The target was a stress-response A/B barrel domain-containing protein from Sordariomycetidae.

Target sequence: MATPRIHRVTLFKLPDPEAQKKLLDAYETLGREQSKDGKPYLLYLCAGAATSPDMRAQGYTVAAKTEFASEEDVAFYDEQCAAHGALKKMSMTLGLAEKPLTMSFSGSPLIS

Starting minibinder sequence: NNGMSYREQALERRIEKLSKALSSIIKLYIEDKENGGQYGYSDEFYADPLILAVQNFVNDIKKYEKAEKEGDIEKAKKLIQ

Predicted complex (target, then binder):
């Protein structure tokens, strides 16, 4: 059987809309430039700003969702991917009050 | 702000953003060190965002100066915000 994907959710506390736009632009660049051994390797990438006020969001204003084929690809994303490294470094210039909240999990779609 | 020229407002705004970026980067560095290097980043890794923050400041000032020189009032006003 095919191994379930590794999913990652990353949440950013960026109250400044200018910072939010810069981060979303950086995620678009990540989508274009992500590469492992000369080939794209991310199975999914989506990022967006919160669509409406919601106190349950606890101040998080931007979310990103990424999906990987394997833990090896997750490690590459975290440790070696030049495009992701550039995104991490630029994101630190945006006035983050705290490091992004990041959670990874394994799973397959529950709806066909 | 009342009483400041557009140029003074642009400079003050850009200085404020630079100060916030530098403070944020330093805070993240300190938190990483206090948590035993949780992310595994070297001390030198944190230098790149600091350099980038200064470069962003310089580039943003250049954008304001270009808009002002060209008489593009709407673009200059957006760069103050």
């Amino acid at each position: 059987m095919a191994t379930p994907r590794i999913h990652r959710v990353t949440l950013f506390k960026l109250p400044d809309p200018e910072a939010q736009k810069k981060l979303l632009d950086a995620y678009e660049t990540l989508g274009r430039e992500q590469s492992k051994d000369g080939k794209p390797y991310l199975l999914y990438l989506c990022a967006g700003a919160a669509t409406s006020p919601d106190m349950r969001a606890q101040g998080y204003t931007v979310a990103a969702k990424t999906e990987f084929a394997s833990e090896e690809d997750v490690a590459f994303y975290d440790e070696q991917c030049a495009a992701h490294g550039a995104l991490k470094k630029m994101s630190m210039t945006l006035g983050l009050a705290e490091k992004p909240l990041t959670m990874s999990f394994s799973g397959s779609p529950l709806i066909s | 702000n009342n009483g400041m020229s557009y140029r003074e407002q642009a400079l003050e705004r850009r200085i404020e953003k630079l100060s916030k970026a530098l403070s944020s980067i330093i805070k993240l560095y300190i938190e990483d060190k206090e948590n035993g290097g949780q992310y595994g980043y070297s001390d030198e890794f944190y230098a790149d965002p600091l350099i980038l923050a200064v470069q962003n400041f310089v580039n943003d000032i250049k954008k304001y100066e270009k808009a002002e020189k060209e008489g593009d009032i709407e673009k200059a006003k957006k760069l103050i915000q």

All structures and effects on binding were predicted by computation, not measured.

The first design carried G3N, and its predicted binding was about that of the parent, the best design so far. Binder position 3 lay in a loop, where neither glycine nor asparagine made lasting contact with the target. The change was not kept.

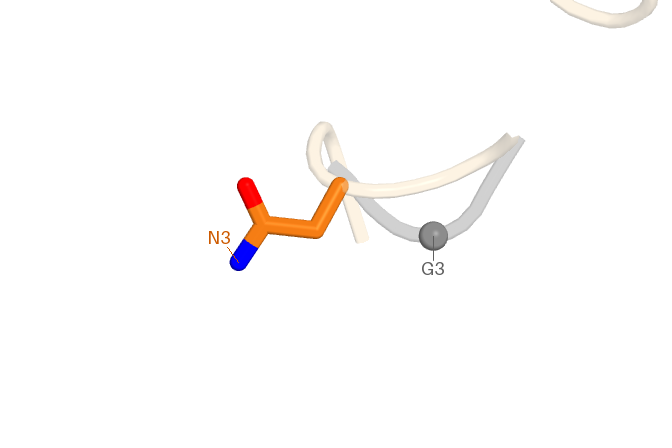
G3N, with the old residue in gray and the new in orange; target residues, blue in close-ups, were too distant to be drawn. Dashes in these pictures mark polar contacts in a single prediction; the discussion ignores those that don't recur across predictions.

Against the parent, the L28V variant roughly tied on predicted affinity. In the binder's first helix, L28 had rested against target M92, E98 and K99, whereas the shorter valine reached only M92. Binder L52 also traded its contact with target T93 for one with K89. A smaller hydrophobic residue seemed tolerable here, but leucine stayed.

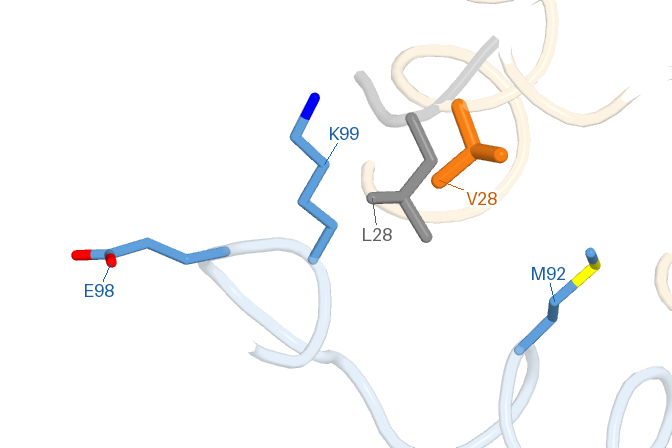
L28V beside target M92, E98 and K99.

A21H was predicted to strongly disfavor complex formation. Alanine in the first helix had sat against target T93, and with histidine the binder could not be placed reliably. The ring was probably too bulky for a space suited to a methyl group.

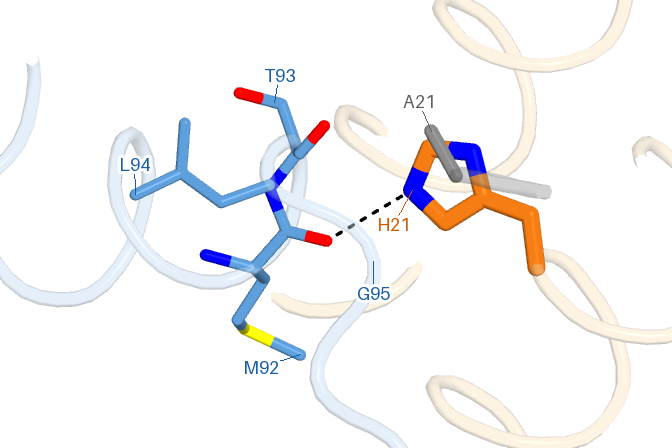
A21H with target M92, T93, L94 and G95.

With K27F, the binder was expected to hold the target much as before. This first-helix lysine had donated a hydrogen bond to the backbone of target A97, while phenylalanine found no steady partner. The salt bridge from binder R14 to target E18 also disappeared. Neither interaction appeared essential, and the parent was retained.

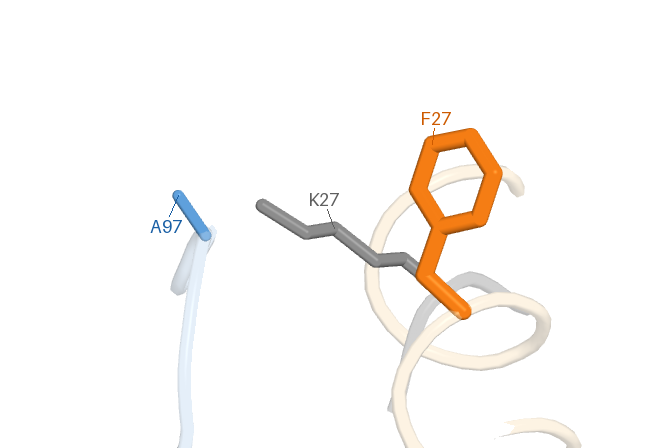
K27F near target A97.

For Y41V, predicted binding deteriorated relative to the parent. The tyrosine had reached from a binder loop to form a hydrogen bond with target K88, and the variant had no dependable bound structure. Valine lacked both the reach and the hydroxyl, either of which may have mattered.

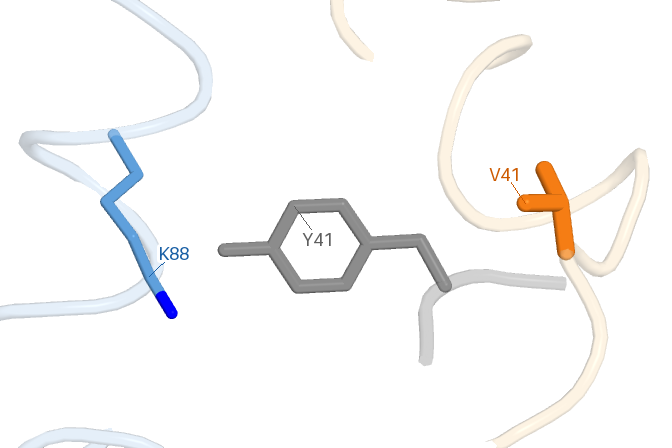
Y41V near target K88.

Against the parent, the A21R variant lost heavily on predicted affinity. A long, charged side chain replaced the alanine touching target T93, and no convincing complex emerged. As with histidine, lack of room was the likely cause.

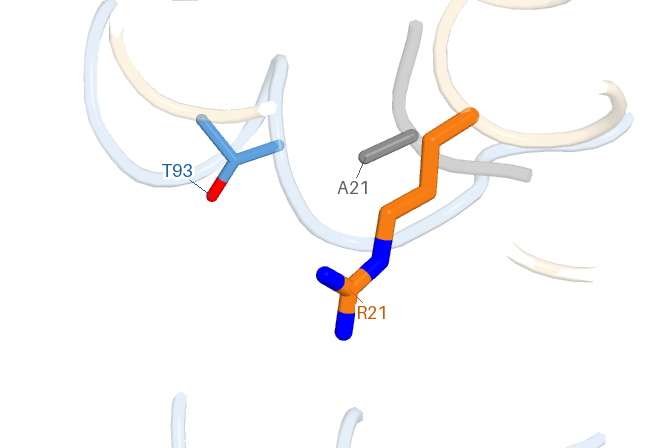
A21R beside target T93.

K20S and L28R together strongly disfavored complex formation in the model. In the first helix, K20 had lain against target G95, and L28 against target M92, E98 and K99. The variant's placement was uncertain. Putting a charge beside the methionine may have been costly, but the two changes could not be judged separately.

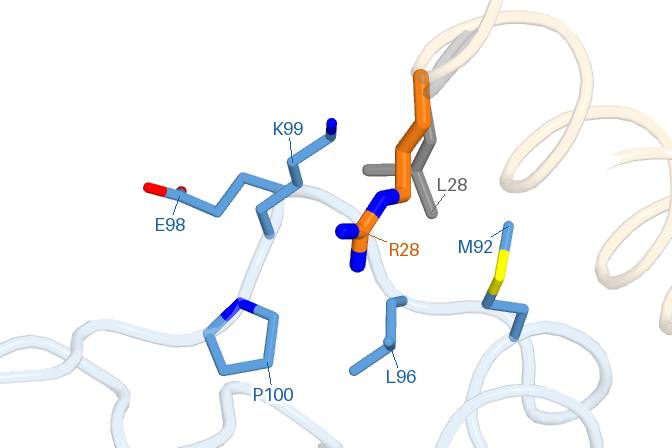
L28R, overlaid on the parent's pose, with target M92, L96, E98, K99 and P100.

With L28Q and F45T, the binder was predicted to bind far less avidly. The pair replaced the leucine beside target M92 and a second-helix phenylalanine that had leaned on target K89, leaving no trustworthy pose. Both replacements were more polar, so lost hydrophobic packing was a plausible cause, though neither could be blamed alone.

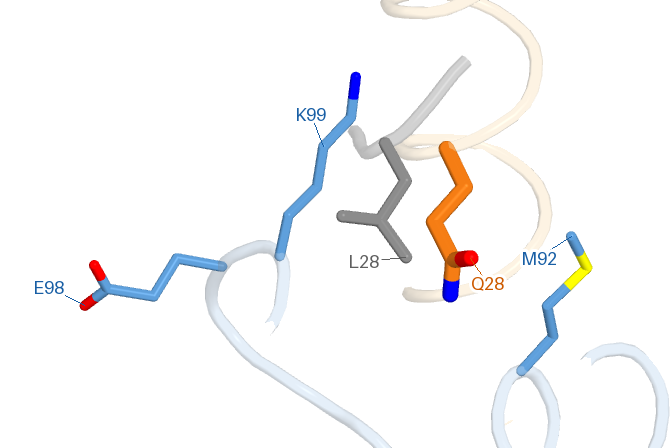
L28Q with target M92, E98 and K99.

For D32E with A53N, computed binding deteriorated sharply. Binder D32, in the first helix, had made no lasting target contact, whereas A53, in the second, had nestled against target T93. No reliable complex was obtained. The old contacts pointed toward position 53, but this design alone could not establish that.

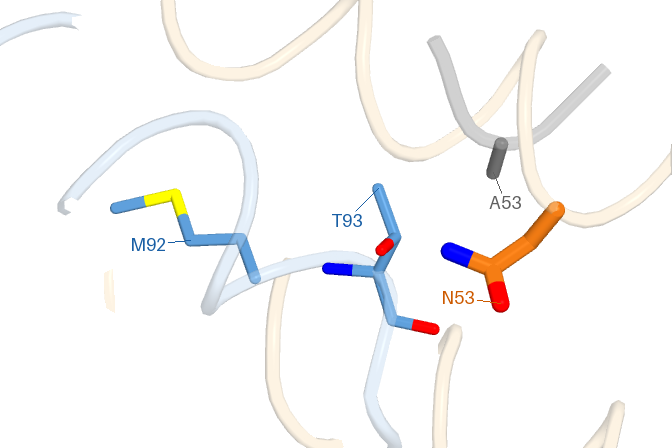
A53N, from the design also carrying D32E, with target M92 and T93.

Against the parent, the Y41W variant lost on predicted affinity. Tryptophan kept an aromatic ring in the loop but gave up the tyrosine that had hydrogen-bonded to target K88, and the binding mode became unclear. Taken with valine, this suggested that tyrosine's particular shape or hydroxyl mattered.

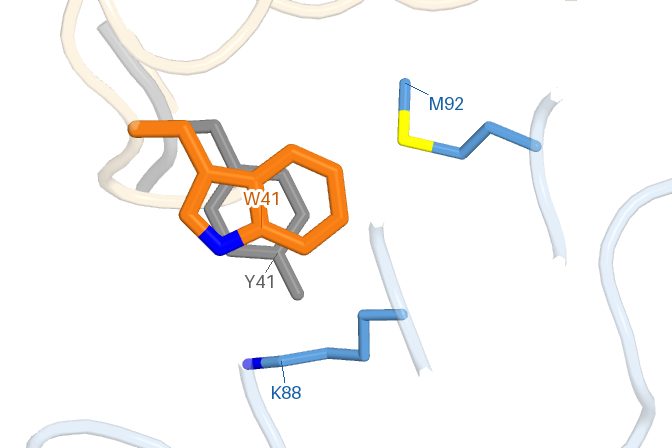
Y41W with target K88 and M92.

A53N alone was predicted to strongly disfavor complex formation. Replacing the alanine against target T93 again left the binder without a well-defined placement, so D32E was not needed for the loss. Asparagine was probably too large or too polar for this close approach. The starting design remained the parent.

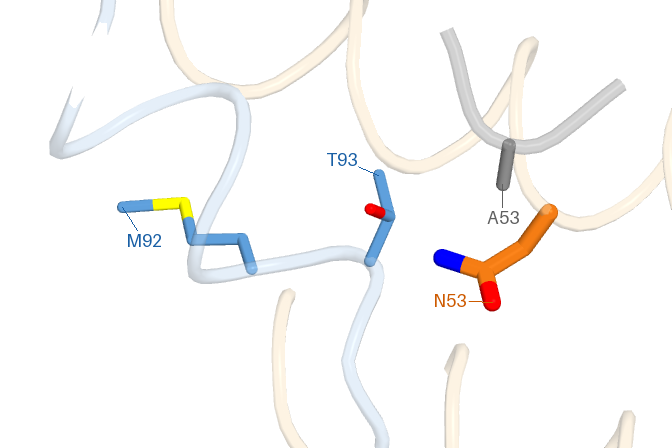
A53N as a single change, with target M92 and T93.

With L28F, the binder was expected to bind more avidly. Phenylalanine kept the contacts with target E98 and K99 and touched L96 in place of M92. Binder K27 gained a salt bridge to target E98, while binder F45 lost contact with target K89. The broad ring likely fitted the target loop better than leucine had, and this design became the parent.

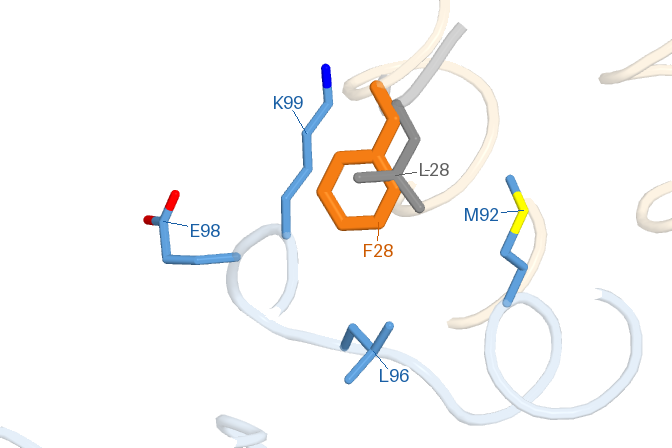
L28F with target M92, L96, E98 and K99.

For K17F, predicted binding improved greatly over the new parent. This first-helix lysine had formed salt bridges with target D16 and E18; phenylalanine instead lay against target E18, A19 and L94. Exposed salt bridges often contribute little because water competes for the charges, so covering nonpolar surface was probably the better trade. The change was carried forward.

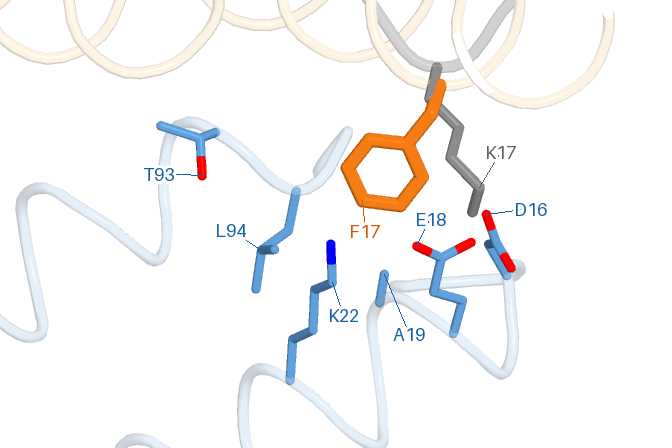
K17F with target D16, E18, A19, K22 and L94.

Against that parent, the variant with Y6K and P49A won on predicted affinity. Position 6, in the first helix, had no steady target contact before or after. In the second helix, proline had touched target K89 and M92, and alanine touched only M92. Binder F17 gained contact with target K22 and binder F28 with target A97, although binder E31 drew near the like-charged target E98. Removing proline may have let the helix settle, but neither change was tested alone. Both were kept.

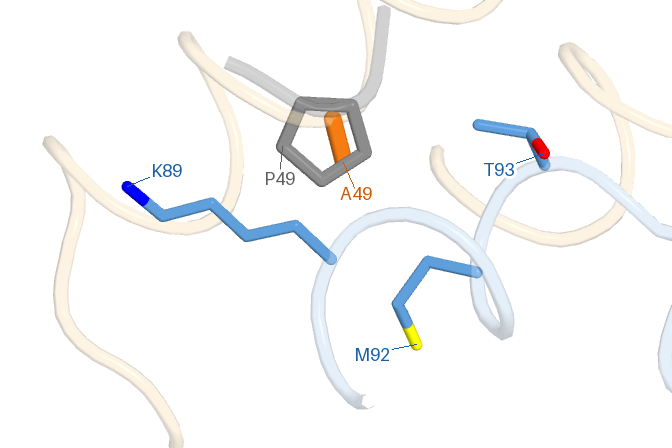
P49A with target K89, M92 and T93.

F28P strongly disfavored complex formation in the prediction. The ring had by now spanned target M92 and L96 through K99, while proline reached only M92. Binder K27 lost its bonds to target A97 and E98, and new contacts from binder Y39 and Y41 did not compensate. Valine had also reached only M92, yet matched leucine, so distortion of the helix by proline probably added to the cost.

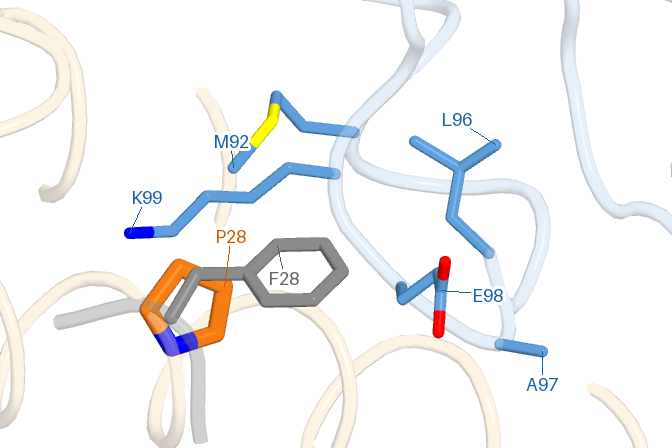
F28P with target M92 and L96 through K99.

With the reversion F17K, the binder was expected to bind less avidly. Lysine regained a salt bridge to target E18, but gave up the packing against A19 and L94 and sat near the target's positive K22. Binder R13 and R14 lost salt bridges to target D16 and E18, respectively. This supported a preference for a nonpolar ring here, and phenylalanine stayed.

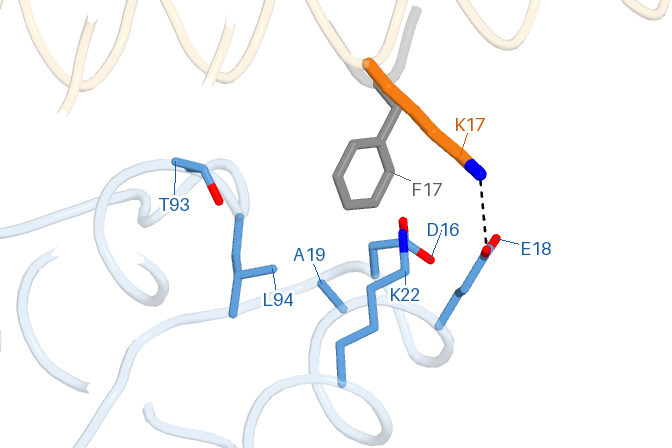
F17K with target D16, E18, A19, K22 and L94.

For F17K with E70K, modelled binding also deteriorated. Binder K17 again lay near target K22, now without a salt bridge, and the same bridges from binder R13 and R14 were lost. Position 70, in the second helix, made no lasting target contact with either residue. The reversion probably explained the loss, and neither change was kept.

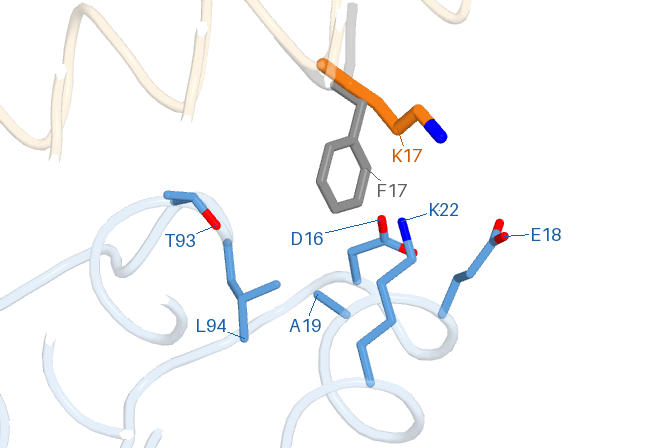
F17K, from the design also carrying E70K, with target E18, A19, K22 and L94.

The best design combined Y6K, K17F, L28F and P49A, and was predicted to bind far better than the start, with a confidently modelled interface.

Final sequence: NNGMSKREQALERRIEFLSKALSSIIKFYIEDKENGGQYGYSDEFYADALILAVQNFVNDIKKYEKAEKEGDIEKAKKLIQ

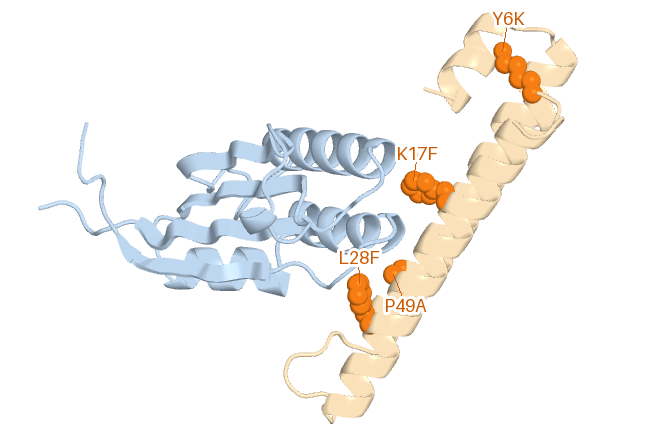
The final complex, with the target in pale blue, the binder in pale orange and the changed side chains as orange spheres.

Overall, the predictions favored hydrophobic packing around target M92 and T93 and along the loop that followed them. Phenylalanine was the best residue tried at binder position 17, against target E18, A19, K22 and L94, and at position 28, against target M92 and L96 through K99. Binder positions 21 and 53, both facing target T93, favored the small side chain of alanine. Position 41 favored tyrosine, although in the final complex it lay against target M92 and K99 rather than bonding to K88. Binder I25, F45, Y46, A49 and L52 completed the packing, bordered by salt bridges from R13, R14, K27, D32 and D48; K6 and A49 were supported only as a pair. The predictions argued against larger residues at 21 or 53, lysine at 17, valine or tryptophan at 41, and proline at 28, and, less certainly, against polar residues at 28 or 45.